The target is Immunity protein 7 from Micromonosporaceae, possibly a single domain of it.

Target sequence: MDREFLIGAAEPDGKPDLAELVRDLTEVLGFELAELPDQEMFHGGDDTGHAWLKPGWRDPDEPYPSHPYQLDIAYPSGPELPYLNGLFDRLHALGRYRLIMLINGDCVRSTHFPCDEW

Starting antibody Fv, with VH and VL each numbered sequentially: VH: QVQLQQSGPGLVKPSQTLSLTCAISGDSVSSRSAYWNWIRQSPSRGLEWLGRIYYRRSWYNDYALSVKSRITINPDTSKNQFSLQLNSVTPEDTAVYYCARAGTSPPYPFEIWGQGTLVTVSS VL: DIQMTQSPSSLSASVGDRVTITCRASQTISAFLAWYQQKPGKAPKLLIYAASILQSGVPSRFSGSGSGTDFTLTISSLQPEDFATYYCQQDYRGYTFGQGTKVEIK

The predicted pose of the binder on its target:
């Protein structure tokens, strides 16, 4: 089961600052993200869950250009959807990001890109 | 409730082409959230990933280096299937062949497998 | 290629036993490790992914641990349906499977 956030800067045509995004994700997730050797990827986690942050798909069509980062979540404990919704809400509240939440490739929530266009 | 059903001949002569098909139900071969894989298993070599096909506005393939010169994986969207062709087979290609679905998020485990097809390469 | 080496190659155990199987990668693979169960004549079945996350529908007597190069699958109390062959698999760079560990009735 795939649980993904596509992440971009809230401002049109802006890219998120990667260092700032990693810091924000560390705060929201509750664990550090460390860059993996030989991968364009950050990974962190504990017994409560794992997260991976990487560049998103290089697709010329929206929403991929406006959401250049992908956060993948593995959550082994508790109700999955409340956890994911909480994560979405906390990231959105920072005011710096546009977000798409995908579950098994389906758009479930989005701040800027309409899910019915997915 | 995704299911994978394999078909194809179980006996192939050396130097010929091994050809198998995997039919998908409960998902689309053009799903943006799926990698469609071929894996084989033999007593001497164990489980061995061969390659995958996936869709992102275009079709893409990744093939294992060990078979890259001989393998082709194609979709058939009208039948909701994908295929394996392995050219110039030898007895070392004798194995049980599986198709499998993986998600496109790391890690990429093989969540769903076809039933398997024994292919014997015999002169 | 990242080589995956399982230990032991086979073991005999009784129902109720605690069983431990190990898997070692030839280089770090972080937590990019899956465990599969395979019964004769059947396809492999995913048990664990990301080294420690149980796949939906897998009994809680199965657990996985490890990160980096050394990983363990544990069955806390072996059941009759657990006699099978177990494979580890890395997906950090490409895909590589271990050679398998056969768990047999003692």
């Amino acid at each position: 089961m795939d649980r993904e956030f596509l992440i971009g800067a809230a401002e049109p045509d802006g890219k998120p600052d990667l260092a700032e995004l990693v810091r924000d994700l560390t705060e929201v997730l509750g664990f550090e993200l460390a860059e993996l050797p030989d991968q364009e990827m950050f990974h962190g986690g504990d017994d409560t869950g794992h997260a991976w942050l990487k560049p998103g798909w290089r697709d010329p069509d929206e929403p991929y250009p406006s959401h250049p980062y992908q956060l993948d979540i593995a959550y082994p404990s508790g109700p999955e959807l409340p956890y994911l919704n909480g994560l979405f809400d906390r990231l959105h509240a920072l005011g710096r990001y546009r977000l798409i939440m995908l579950i098994n490739g389906d758009c479930v929530r989005s701040t800027h890109f309409p899910c019915d266009e997915w | 409730q995704v299911q994978l059903q394999q078909s194809g001949p179980g006996l192939v002569k050396p130097s010929q082409t091994l050809s198998l098909t995997c039919a998908i139900s409960g998902d689309s071969v053009s799903s943006r959230s799926a990698y469609w894989n071929w894996i084989r298993q033999s007593p001497s070599r164990g489980l061995e990933w061969l390659g995958r096909i996936y869709y992102r506005r275009s079709w893409y393939n990744d093939y294992a280096l060990s078979v890259k010169s001989r393998i082709t994986i194609n979709p058939d969207t009208s039948k909701n299937q994908f295929s394996l062709q392995l050219n110039s087979v030898t007895p070392e290609d004798t194995a049980v062949y599986y198709c499998a679905r993986a998600g496109t998020s790391p890690p990429y485990p093989f969540e769903i497998w076809g039933q398997g097809t024994l292919v014997t390469v015999s002169s | 290629d990242i080589q995956m080496t399982q230990s032991p190659s086979s073991l005999s155990a009784s129902v109720g036993d605690r069983v431990t199987i190990t898997c070692r990668a030839s280089q770090t693979i972080s937590a990019f490790l899956a465990w599969y169960q395979q019964k004769p004549g059947k396809a492999p079945k995913l048990l664990i992914y990301a080294a420690s996350i149980l796949q939906s529908g897998v009994p809680s007597r199965f657990s996985g641990s490890g990160s980096g190069t050394d990983f363990t699958l544990t069955i806390s109390s072996l059941q009759p349906e657990d006699f099978a062959t177990y494979y580890c698999q890395q997906d950090y760079r490409g895909y590589t499977f271990g050679q398998g560990t056969k768990v047999e009735i003692k």

All structures and binding outcomes here are computational predictions, and none comes from an experiment.

## Candidate 1: VH R56→K

The mutation VH R56→K, in CDR-H2, is predicted to be neutral. Arginine rests against W57 in a target loop, and lysine does the same. Both offer a long aliphatic stem and a positive tip, so the contact apparently does not depend on the guanidinium group. The starting design remains the template, the best design so far against which each candidate is judged.

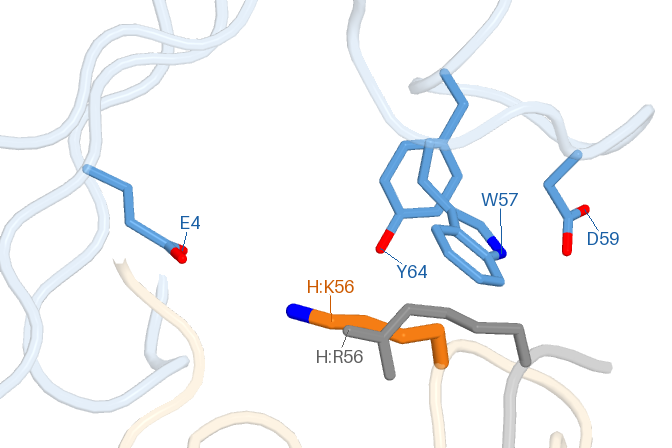
VH R56→K near target E4, W57, D59 and Y64, with the old side chain in gray, the new one in orange and target residues in blue. Throughout, dashed lines are the polar contacts of just the one model drawn; a bond that most other predictions lack is treated as absent in the text.

## Candidate 2: VH P106→T

With VH P106→T in CDR-H3, predicted binding is much stronger. Proline lies against target M41, W52, K54 and D72, all in strands, but has neither a hydroxyl nor a backbone NH to offer the charged pair. Threonine stays against W52 and D72, hydrogen bonds to K54 and D72 through its side chain, and also bonds to D72 through its backbone.

Satisfying these charged groups probably outweighs the loss of the M41 contact and of the bond from neighboring VH S105 to D72. This candidate becomes the template.

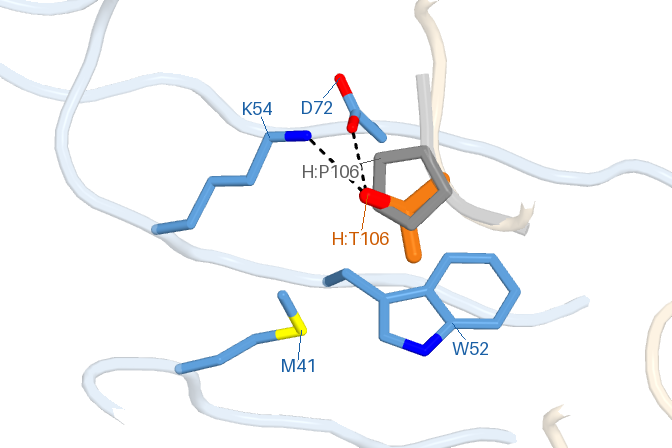
VH P106→T with target M41, W52, K54 and D72.

## Candidate 3: VH R56→Y

Placing an aromatic ring in CDR-H2 with VH R56→Y leaves predicted binding about the same. Tyrosine keeps the contact with target W57, extends it to R58, and hydrogen bonds to the backbone of R58 and D59.

Other contacts shift too. VH S105 regains its bond to target D72 and VL Y49 bonds to target R3, while VH S33 leaves target N104 and VH Y54 leaves W57. Gains and losses may simply cancel, and the template keeps arginine.

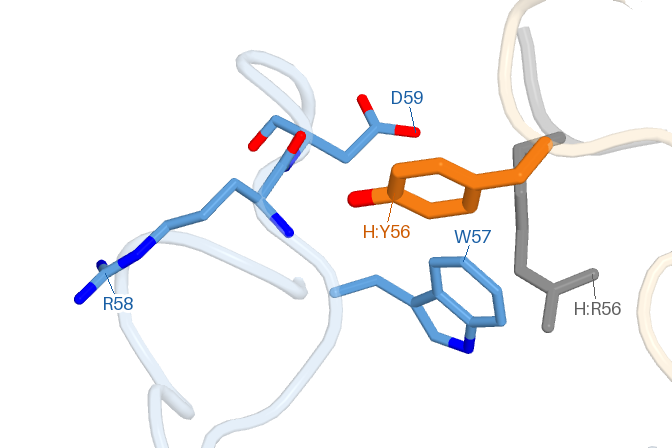
VH R56→Y with target W57, R58 and D59, the old binder laid onto the new pose.

## Candidate 4: VH S105→Y

VH S105→Y, in CDR-H3, is predicted to be strongly deleterious. Serine sits against the acidic target residues D2 and E4. Tyrosine touches both and reaches D72, but makes no hydrogen bond to them. Elsewhere, VH S33 loses its hold on target N104, and VH R57 shifts its packing from target D61 to P60.

A bulky ring among carboxylates plausibly shields them from water without compensation and nudges the other loops out of place. Serine stays.

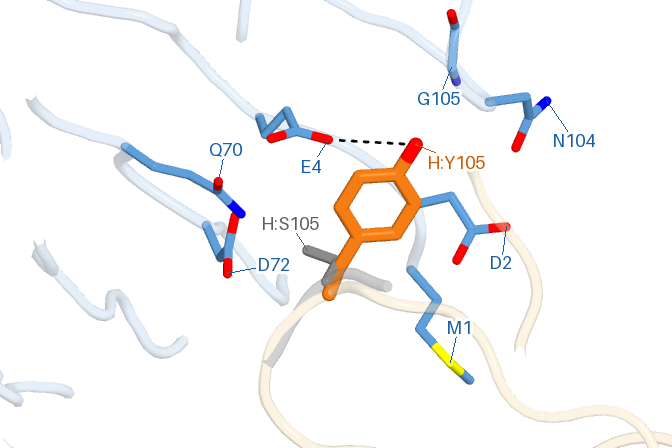
VH S105→Y with target residues including D2, E4, Q70, D72 and N104.

## Candidate 5: VH R56→H

Predicted binding is stronger with VH R56→H. Where arginine meets only target W57, histidine also lies against Y64, in a helix, and hydrogen bonds to D59. Next door, VH R57 gains a salt bridge to D59, although the bond from VH T104 to target E4 and the contact of VL Y92 with target L36 are lost.

Lysine and tyrosine bring no gain here, so neither positive charge nor aromaticity alone seems sufficient. The compact imidazole may be the right size to fit by both target rings while reaching the aspartate. The mutation joins the template.

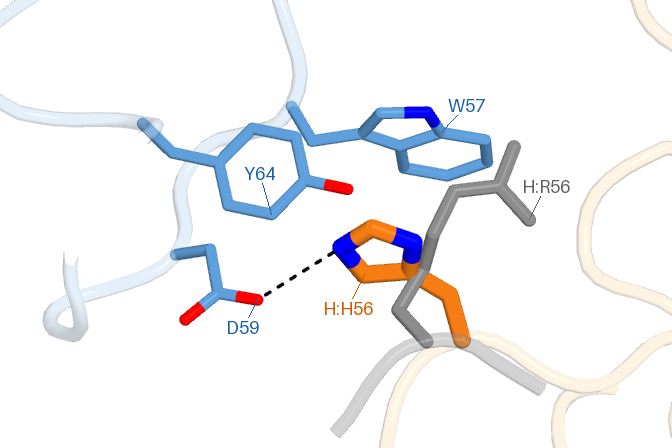
VH R56→H with target W57, D59 and Y64.

## Candidate 6: VH S33→F

In CDR-H1, VH S33→F is predicted to be beneficial. Serine touches target N104 and hydrogen bonds to its backbone. Phenylalanine gives this up and settles against the target loop residues G105 and W118. Glycine leaves room for a ring to approach the main chain and tryptophan offers a broad nonpolar face, so burying this patch is a likely source of the gain.

Nearby, VH R32 now bonds to target Y64. VH T104 moves its backbone bond from target D2 to K54 and comes against W57. Phenylalanine is carried forward.

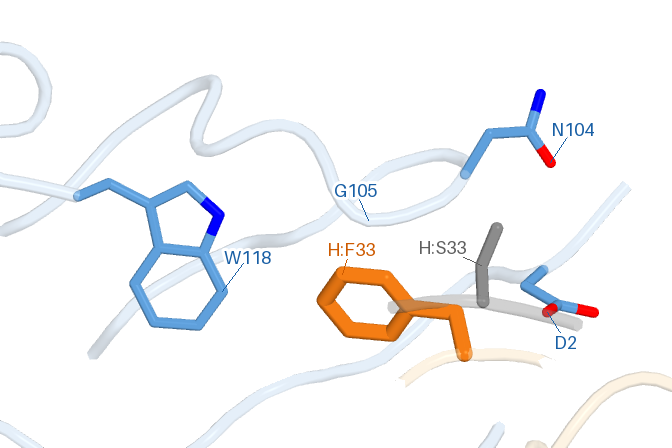
VH S33→F with target D2, N104, G105 and W118.

## Candidate 7: VH F33→Y

Adding a hydroxyl to the same ring, VH F33→Y, makes predicted binding weaker. Tyrosine preserves the contacts with target G105 and W118 and adds a hydrogen bond to Y64, so the contacts alone do not explain the result. One possibility is that removing the hydroxyl from water costs more than its new bond returns. The template retains phenylalanine.

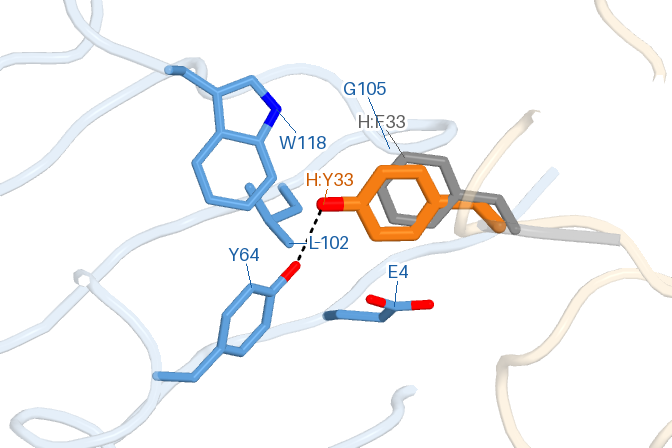
VH F33→Y with target E4, Y64, L102, G105 and W118.

## Candidate 8: VL Y92→L

The CDR-L3 mutation VL Y92→L is predicted to be deleterious. Tyrosine spans target L36 and Q39, hydrogen bonds to the backbone of P37, and uses its own backbone to bond to Q39. Leucine keeps only a contact with Q39. Being shorter and without a polar tip, it seems unable to cover this stretch of the target, and it is not adopted.

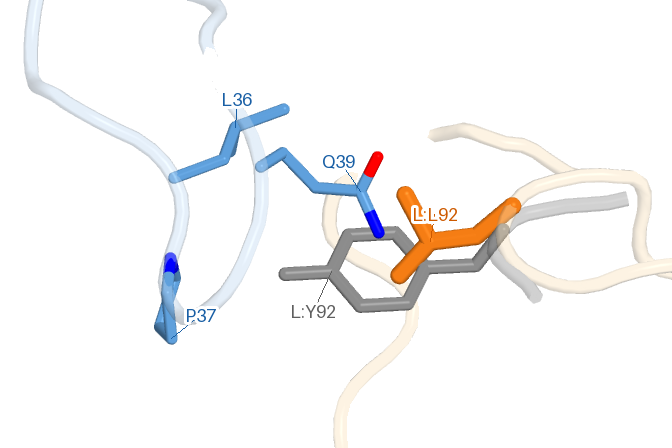
VL Y92→L with target L36, P37 and Q39.

## Candidate 9: VH T106→Y

When VH T106→Y is made in CDR-H3, predicted binding is much weaker. Like threonine in the current template, tyrosine contacts target M41, W52 and D72 and makes the backbone bond to D72. However, the side-chain bonds to K54 and D72 disappear. So do the backbone bonds from VH T104 to K54 and from VL A50 to target H50.

Tyrosine's hydroxyl is presumably too far from the main chain to replace threonine's. Together with the proline result, this suggests that the site needs a short polar side chain, and threonine is kept.

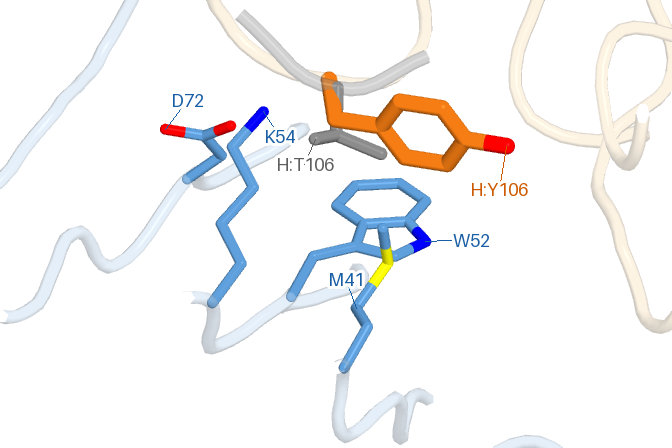
VH T106→Y with target M41, W52, K54 and D72.

## Candidate 10: VH Y54→I

VH Y54→I, in CDR-H2, has a neutral predicted effect. Isoleucine takes over tyrosine's contact with target W57, suggesting that a ring is not required. In CDR-H3, VH T104 leaves W57 and bonds to target D2 and E4, while VH S105 loses its bond to target D72. These exchanges bring no net advantage, and the template is unchanged.

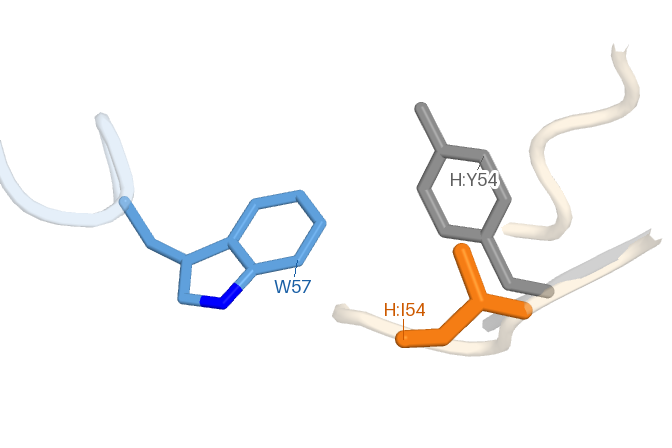
VH Y54→I with target W57.

## Candidate 11: VH Y54→S

Shortening the same side chain with VH Y54→S is also predicted to be neutral. Serine makes no lasting contact with the target, and VH T104 again leaves target W57. Since tyrosine, isoleucine and serine fare alike, this position probably contributes little, even though it can touch the tryptophan. Tyrosine remains in the template.

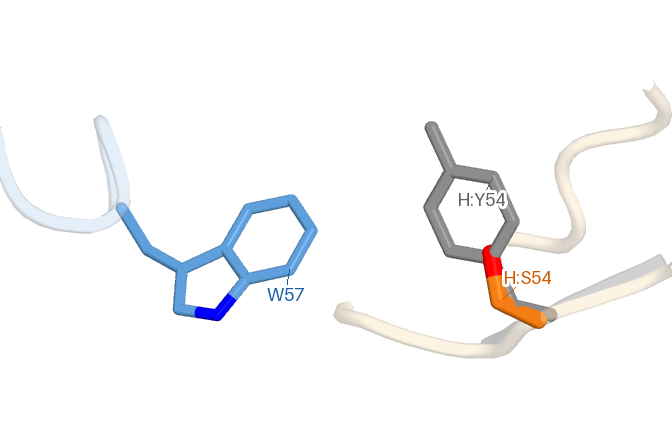
VH Y54→S with target W57.

## Candidate 12: VL A50→K

For VL A50→K, in CDR-L2, the predicted effect is strongly deleterious. Alanine fits against target W52 and bonds through its backbone to target H50, both strand residues. With lysine, the complex cannot be placed reliably, so its contacts are unknown. A backbone held this close to the target probably leaves no room for a long, charged side chain. Alanine is retained.

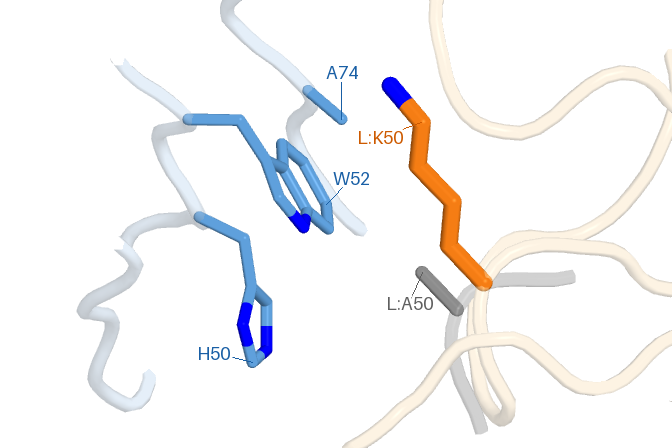
VL A50→K with target H50, W52 and A74.

## Candidate 13: VH R57→S

The mutation VH R57→S, in CDR-H2, gives stronger predicted binding. Arginine lies along target D59 and P60 and forms salt bridges with D59 and D61, whereas serine merely touches D59. However, VH Y35 gains a contact with target W57, and VH H56 gains a hydrogen bond to it.

Salt bridges on an exposed loop often contribute little, because water competes for the charges and a flexible side chain must be immobilized. The smaller residue may let its neighbors close around the tryptophan. This candidate becomes the template.

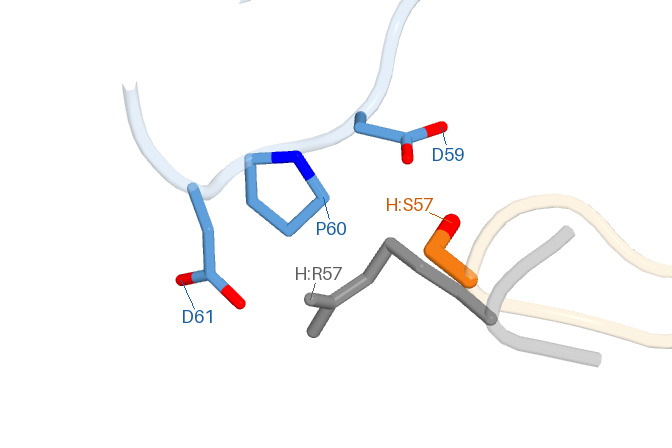
VH R57→S with target D59, P60 and D61.

## Candidate 14: VL S52→A

Predicted binding is essentially unchanged by VL S52→A in CDR-L2. Serine contacts and hydrogen bonds to D47 in a target loop, while alanine only grazes it. Water can probably replace the missing hydroxyl at little cost. The template keeps serine.

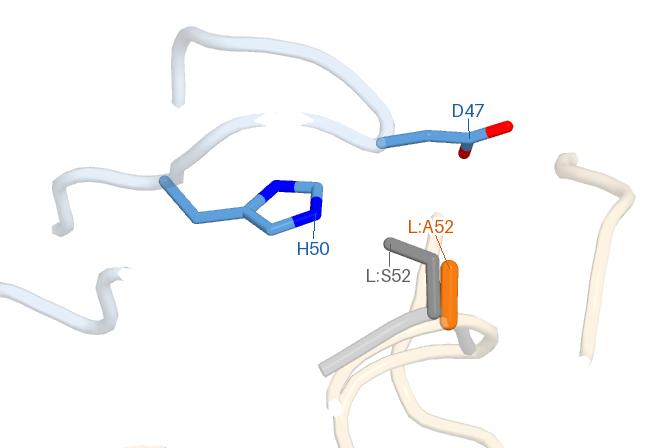
VL S52→A with target D47 and H50.

## Candidate 15: VL Y49→Q

The framework mutation VL Y49→Q is predicted to be neutral. Tyrosine only brushes target R3 and A74, and glutamine makes no persistent contact. There appears to be little interaction to lose here, and the mutation is not carried forward.

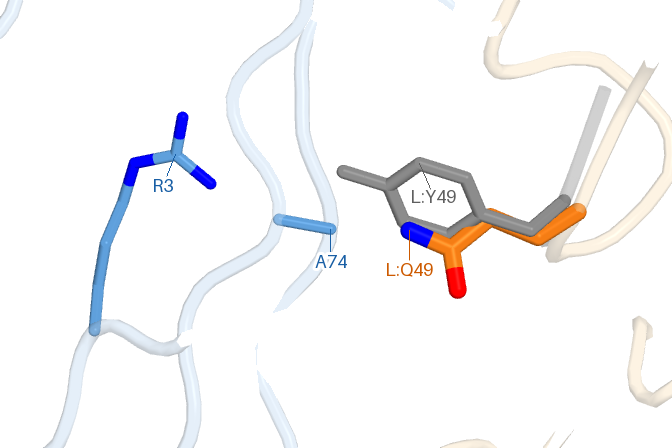
VL Y49→Q with target R3 and A74.

## What the predictions favor

The best design is candidate 13, which combines VH S33→F, R56→H, R57→S and P106→T. Its interface is modelled with confidence, and its predicted binding is much stronger than that of the starting design.

Final sequence: VH: QVQLQQSGPGLVKPSQTLSLTCAISGDSVSSRFAYWNWIRQSPSRGLEWLGRIYYHSSWYNDYALSVKSRITINPDTSKNQFSLQLNSVTPEDTAVYYCARAGTSTPYPFEIWGQGTLVTVSS VL: DIQMTQSPSSLSASVGDRVTITCRASQTISAFLAWYQQKPGKAPKLLIYAASILQSGVPSRFSGSGSGTDFTLTISSLQPEDFATYYCQQDYRGYTFGQGTKVEIK

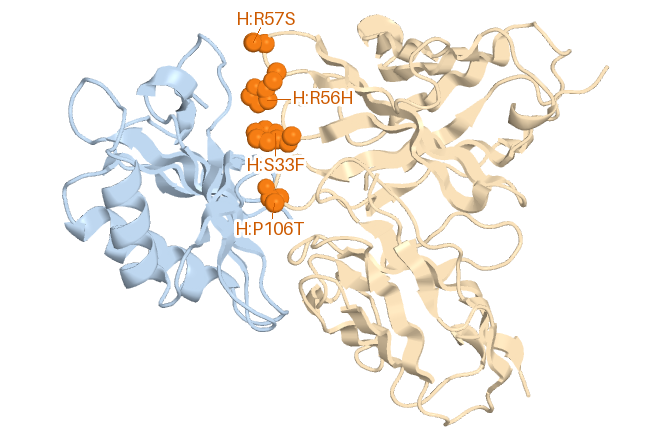
The final complex, with the target in pale blue, the binder in pale orange and the side chains that differ from the start as orange spheres.

On the target's strands, the predictions favor small side chains. VH T106 supplies short-range hydrogen bonds to target K54 and D72, VH S105 sits among the acidic groups beside it, and VL A50 fits close to target H50 and W52. Tyrosine at either VH position and lysine at the VL position are the substitutions most to avoid.

Around this center, the predictions favor rings matched to their sites: nonpolar phenylalanine at VH 33 against target G105 and W118, histidine at VH 56 by target W57, D59 and Y64, and tyrosine at VL 92 along target L36 to Q39. Serine is preferred to arginine at VH 57, while VH 54, VL 49 and VL 52 tolerate the changes tried. An extra hydrogen bond or salt bridge is not enough by itself, and the predictions favor polar groups where the side chain that carries them also fits.